# Reshaping a minibinder against a VOC domain-containing protein

Our target is a VOC domain-containing protein.

Target sequence: MREVPVGSIHHLEIWVPFLERAREEWGWLLGELGYEPFQEWPTGCSWKLNGTYVVVEQTDAITGTSHRRTDPGVNHVAFHAGTRENVDRIRALGADAGWYEMFESKYPHAGGPDHYAAYLLNTDSYEVELVAE

Starting binder: SDDDGLTPAERLQTDRRIRFFQIAIQGASEDGKDEVEAALNQLKKIAGNPKARKAVKRRRKALRALVEAAMEANKDNPKLQKLFRRSLKLLQ

This is the structural model for those sequences.
Amino acid sequence: MREVPVGSIHHLEIWVPFLERAREEWGWLLGELGYEPFQEWPTGCSWKLNGTYVVVEQTDAITGTSHRRTDPGVNHVAFHAGTRENVDRIRALGADAGWYEMFESKYPHAGGPDHYAAYLLNTDSYEVELVAE
Amino acid sequence: SDDDGLTPAERLQTDRRIRFFQIAIQGASEDGKDEVEAALNQLKKIAGNPKARKAVKRRRKALRALVEAAMEANKDNPKLQKLFRRSLKLLQ
Repeated sequence: MREVPVGSIHHLEIWVPFLERAREEWGWLLGELGYEPFQEWPTGCSWKLNGTYVVVEQTDAITGTSHRRTDPGVNHVAFHAGTRENVDRIRALGADAGWYEMFESKYPHAGGPDHYAAYLLNTDSYEVELVAE
Repeated sequence: SDDDGLTPAERLQTDRRIRFFQIAIQGASEDGKDEVEAALNQLKKIAGNPKARKAVKRRRKALRALVEAAMEANKDNPKLQKLFRRSLKLLQ
């Protein structure tokens, strides 16, 4: 069992307007990144990789119908996606799973010449960045 | 429906792309241009698939009305107006 470094992210919790759609979209993406199903309850679920887990939940407290990347708050989350080939692979499959590419004409260097990444947007307007090693 | 020649999986994928476009257009009254551009690129891919294009054609009037409402709500945003005009061209 791997020790978890102090200061690493313990979990990320994402509130979503429609749980079943988010479960499909996040479950696919996190599964492609090596996460495994972790918890499930009536309003939410999570996936875990090593010492970090990601939660999606449709709570009664939610007030919006979509995430707003350009408001103060979270613009996106970046994941280590392994090799450049793995980034290419996930990018190519993403649209069929509800993850649509941003900055497509600049791939794979939209983040700069020394940065190899794909930027994907889901139906709820959450952006993820998949960064190659 | 079934007479468009799409498998169930292909129909689901097409419907998701159309829904993404709808949500991105609705959110344009509040957010930036990147979501609209990503959604427009998905609409272009549907238009390039003869079977999936039928799904857009069946929804043409409703989708155009949505874009026109977003154009009215965003009169003072020239970059969004450009993307909306491109969207209407695909929805002719």

Every structure and outcome we discuss is a computer prediction of the interface, and none is a laboratory measurement.

## 1. K45R

So, the K45R variant versus the template, our best design so far: they are predicted to bind about the same. On the binder's second helix, K45 forms a salt bridge with target E104, and arginine does likewise. Either positive side chain seems adequate, and lysine stays.

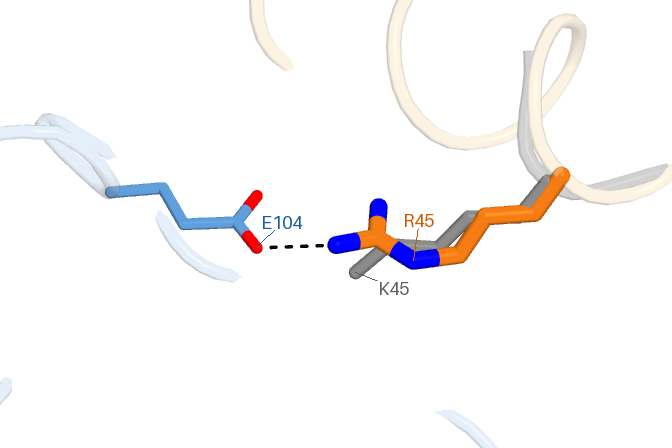
K45R beside target E104, with the old side chain gray, the new one orange and target residues blue, as in all the close-ups. Throughout, dashed lines are the polar contacts of just the one model drawn; the discussion ignores those that don't recur across predictions.

## 2. R16I

The R16I variant is one to drop, with far worse predicted binding. R16, on the binder's first helix, pairs with target E24. Isoleucine offers neither charge nor hydrogen bonding, which may suit this polar neighborhood poorly. The variant finds no reliable placement, so we cannot read its contacts.

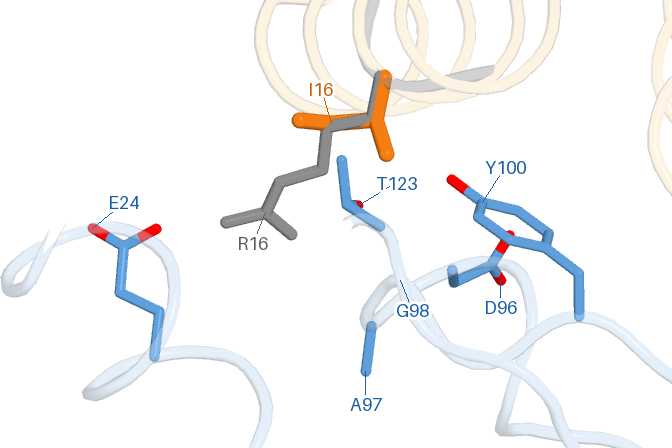
R16I, laid onto the earlier design's pose, with target E24, D96, Y100 and T123.

## 3. R19I+G27Q

R19I+G27Q renders the binder more potent in the prediction, and becomes the template. Both replacements sit on the first helix. R19 held its positive charge close to target R21, whereas isoleucine rests against target T123. G27 had no lasting contact, while glutamine lies along target R68 and makes a backbone hydrogen bond with it. Less repulsion and added contact could both help, and we cannot divide the credit.

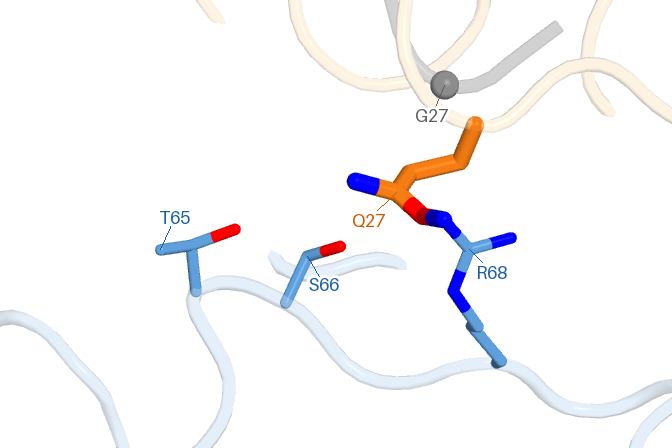
G27Q with target T65, S66 and R68.

## 4. R16N+F20Y

For mutant R16N+F20Y, predicted binding is greatly diminished, and we discard it. In the template, R16 pairs with target E24 and E25, and F20, a turn along the helix, nestles against target Y100 and L121. Asparagine removes a charge, and tyrosine brings a hydroxyl to a greasy patch. With no trustworthy pose, this step alone cannot tell us which matters.

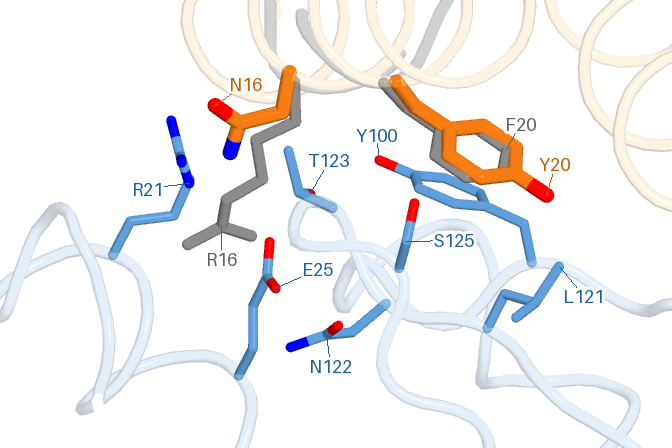
R16N+F20Y with target R21, E25, Y100, L121 and T123.

## 5. R16N+R59K

The R16N+R59K pair enhances predicted affinity, and both replacements go forward. N16 gives up the salt bridges to target E24 and E25, and only grazes target R21, E25, Y100 and T123. Position 59, on the third helix, has no steady contact either way. Binder I23 also gains contact with target S66.

Notice that the salt bridges are dispensable. Since asparagine works here, suspicion for the previous step falls on F20Y.

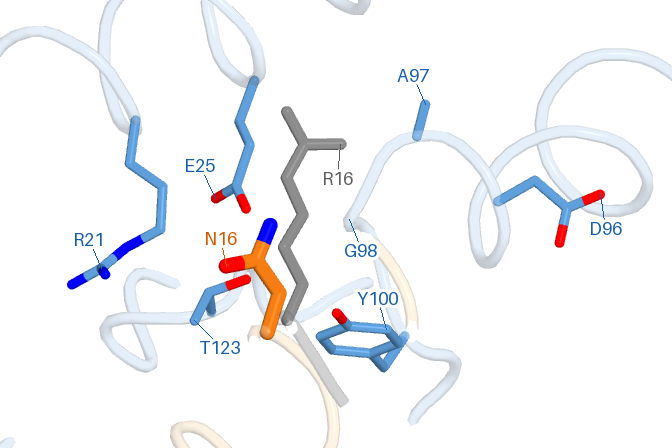
R16N with target R21, E25, Y100 and T123.

## 6. T14V+N16R

So, T14V+N16R versus the template: the variant is predicted to bind far more weakly, and we leave it. Position 14, on the first helix, makes no lasting target contact with either residue. R16 recovers its salt bridges to target E24 and E25, and binder K45 pairs with target E104, but binder Q13 loses its hydrogen bond to the backbone of target D96. Arginine may shift the helix unfavorably, though valine could contribute too.

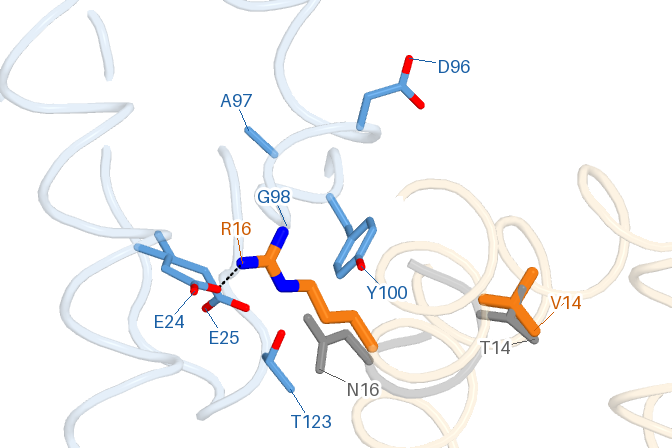
T14V+N16R with target E24, E25, D96 and Y100.

## 7. N16K+D31E

The N16K+D31E variant is another to drop, as it is expected to bind worse. K16 lies against target R21 and E25 and forms salt bridges with E24 and E25. Late in the first helix, D31 rested on target T70, which the longer glutamate only brushes. Binder I23 also loses target S66. Either replacement could be responsible, but again the salt bridges bring no net benefit.

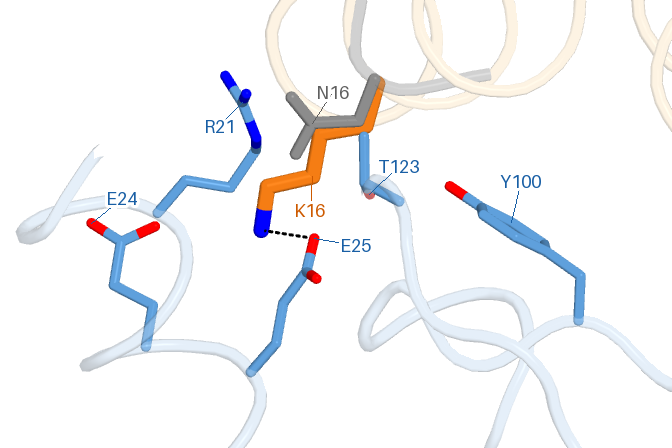
N16K with target R21, E24 and E25.

## 8. Q13D+R17Q

Q13D+R17Q renders the binder far less potent in the prediction, so the template stands. Binder Q13 hydrogen-bonds to the backbone of target D96, while R17, a turn along the first helix, pairs with that aspartate's charge and leans on target Y100. These replacements remove the positive partner and put a negative charge nearby. Repulsion is a plausible explanation, but the variant has no dependable pose to inspect.

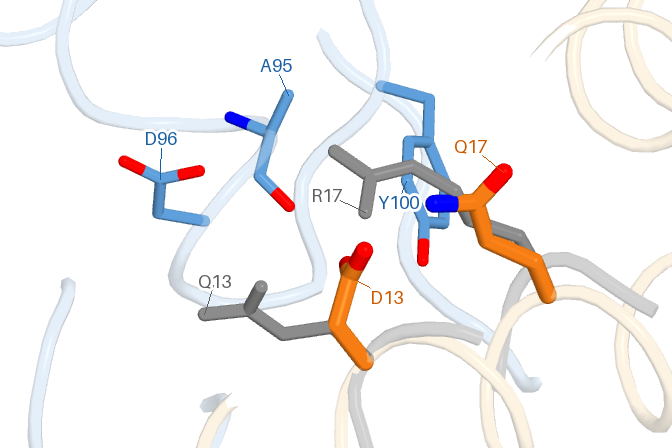
Q13D+R17Q with target A95, D96 and Y100.

## 9. Q13M+A38L

For mutant Q13M+A38L, modelled binding is sharply diminished, and neither replacement stays. Methionine still touches target D96 but loses glutamine's hydrogen bond. On the second helix, A38 just skims target E101, M102 and L121, whereas leucine presses against Y100, E101 and L121. The cost could come from the missing bond, from crowding, or from both.

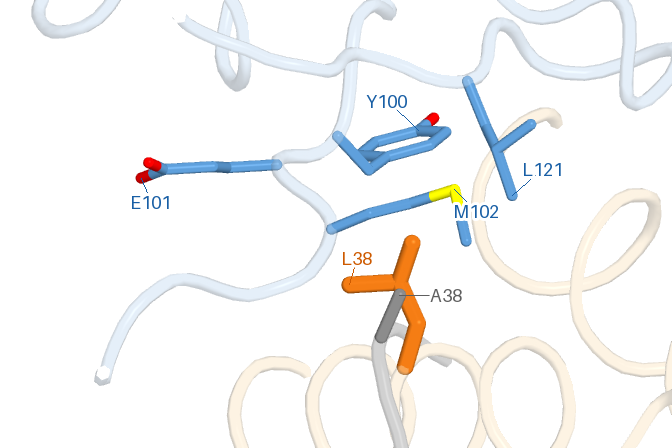
A38L with target Y100, E101, M102 and L121.

## 10. E35T

The E35T substitution enhances predicted affinity and gives us a new template. On the second helix, E35 formed a salt bridge with target R69. Threonine hydrogen-bonds to that arginine and also meets target L121, so its hydroxyl and methyl group seem well matched to this mixed surface. Elsewhere, binder E30 gains a salt bridge with target R68, while binder I23 and D31 lose contact with target S66 and T70, respectively.

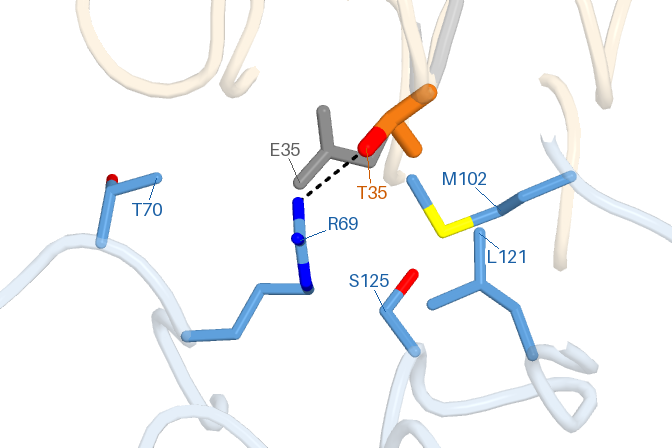
E35T with target R69 and L121.

## 11. R17F

So, R17F versus the template: the variant is expected to bind much more weakly, and arginine stays. Phenylalanine keeps both the packing and the backbone hydrogen bond with target Y100, but loses the salt bridge to target D96. Neighboring contacts rearrange, and binder Q27 loses its hydrogen bond to the backbone of target H67. This single replacement suggests that R17's charge helps seat the helix.

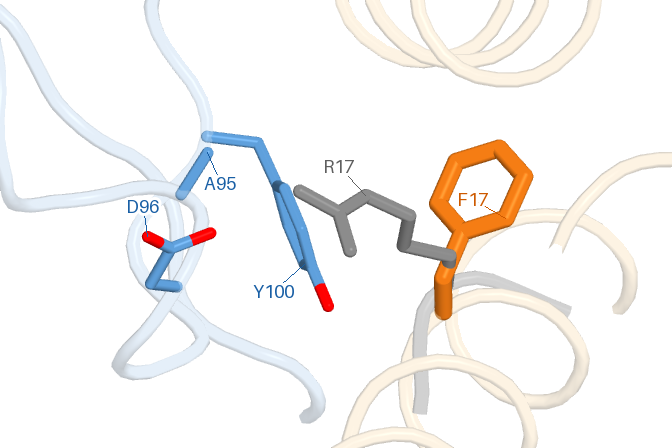
R17F with target A95, D96 and Y100.

## 12. I23L+L83M

The I23L+L83M variant brings no real gain or loss in predicted binding, so we keep the template. On the first helix, I23 lightly touches target T123, D124 and S125, and leucine settles against D124. Position 83, on the fourth helix, has no steady contact before or after. Binder E30 loses its salt bridge to target R68, with no apparent net cost.

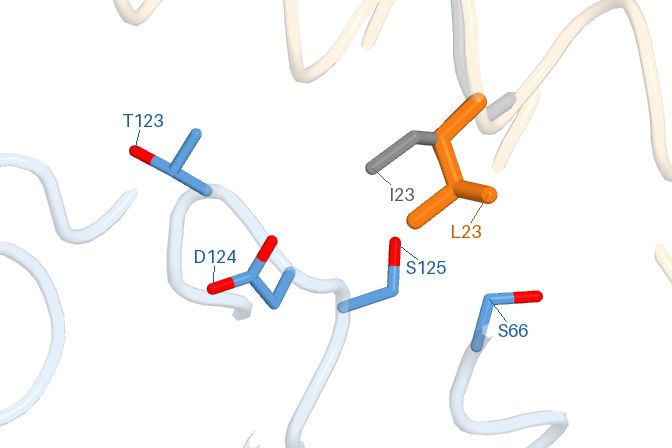
I23L with target T123, D124 and S125.

## 13. N16K+R17M

N16K+R17M renders the binder much less potent in the model, and we set it aside. K16 trades asparagine's contact with target T123 for salt bridges to target E24 and E25. M17 holds on to target Y100 but cannot pair with D96. Binder I19 also loses target R21, and binder N41 its hydrogen bond to target E104. A positive charge at 16 apparently cannot stand in for one at 17.

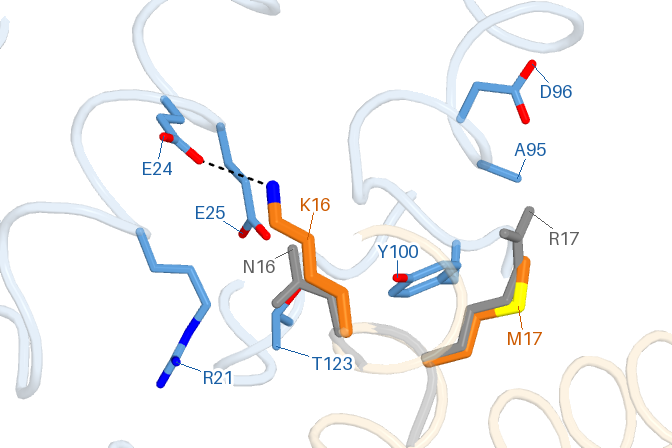
N16K+R17M with target E24, E25, D96, Y100 and T123.

## 14. D34L

For mutant D34L, predicted binding is diminished, so aspartate remains. On the second helix, D34 rests against target F103, and leucine touches both M102 and F103. We might expect a greasy side chain to suit those neighbors, and the contacts do not explain the loss.

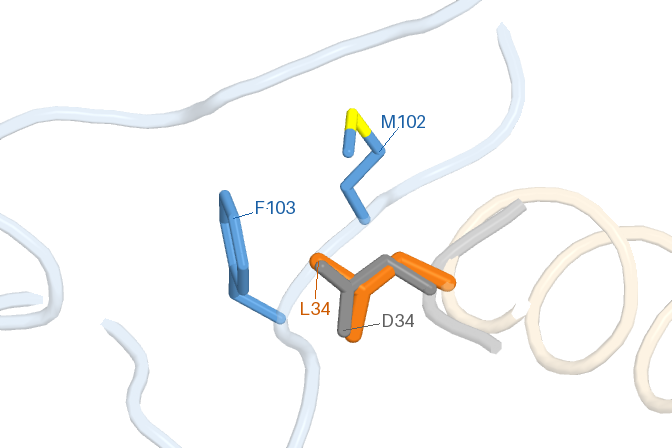
D34L with target M102 and F103.

## 15. F20H

The F20H substitution reduces predicted affinity, and we retain phenylalanine. Both rings contact target Y100, L121 and T123. Histidine adds hydrogen bonds to the backbone of target N122 and T123, and binder D31 regains target T70. Those gains may not repay the cost of burying a polar ring, a reading that also fits the tyrosine variant.

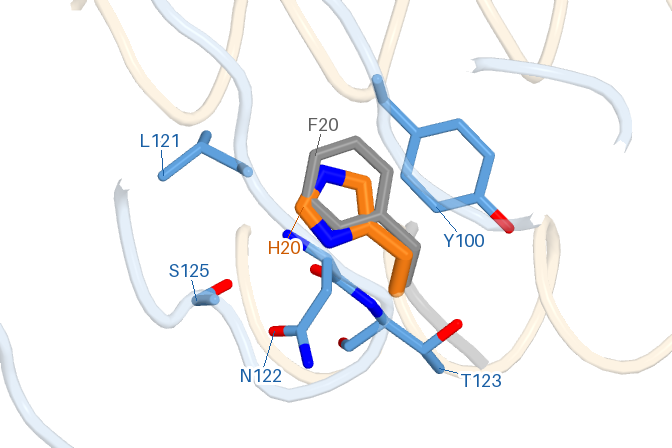
F20H with target Y100, L121, N122 and T123.

## 16. R17L+D34V

So, R17L+D34V versus the template: predicted binding is far weaker, and we keep neither replacement. L17 still touches target Y100 but loses the backbone hydrogen bond and the salt bridge to target D96. V34 adds target M102 to its F103 contact, much as leucine did. Among other shifts, binder T35 loses its hydrogen bond to target R69. Both positions have suffered from nonpolar replacements on their own, so both may contribute.

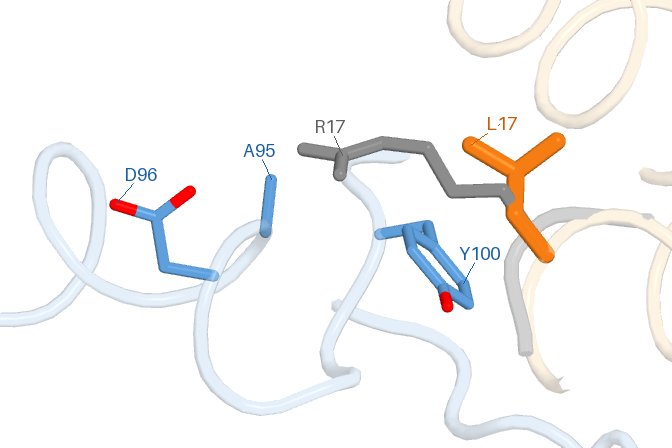
R17L with target A95, D96 and Y100.

## What this target wants

Our best design is the template from step 10, carrying R16N+R19I+G27Q+E35T+R59K. It is predicted to bind far better than the starting binder, with a confidently modelled interface.

Final binder: SDDDGLTPAERLQTDNRIIFFQIAIQQASEDGKDTVEAALNQLKKIAGNPKARKAVKRKRKALRALVEAAMEANKDNPKLQKLFRRSLKLLQ

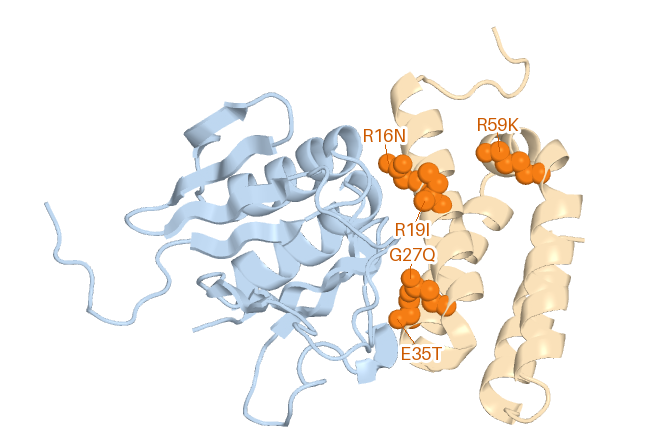
The whole final complex, with the target pale blue, the binder pale orange and side chains that differ from the start as orange spheres.

The binder's first two helices carry the interface. On the first, the predictions favor arginine at 17 for target D96 and Y100, and a nonpolar aromatic ring at 20 for target Y100, L121 and T123. With support only from paired replacements, they also favor a hydrogen-bonding glutamine at 13, a small polar residue at 16, a nonpolar one at 19, and glutamine at 27 for the target's S66 to R68 loop. The acidic binder residues E30 and D31 meet target R68 and R69, respectively.

On the second helix, the predictions favor aspartate at 34, threonine at 35 between target R69 and L121 and, more tentatively, a small residue at 38. Binder N41 hydrogen-bonds to target E104 and Q42 rests on target Y100, though neither was varied.

The predictions argue against removing the charge at 17, making the ring at 20 polar, or putting greasy residues at 16 or 34. They also give no reason to chase salt bridges with target E24 and E25: on this surface, an extra contact often accompanies weaker predicted binding.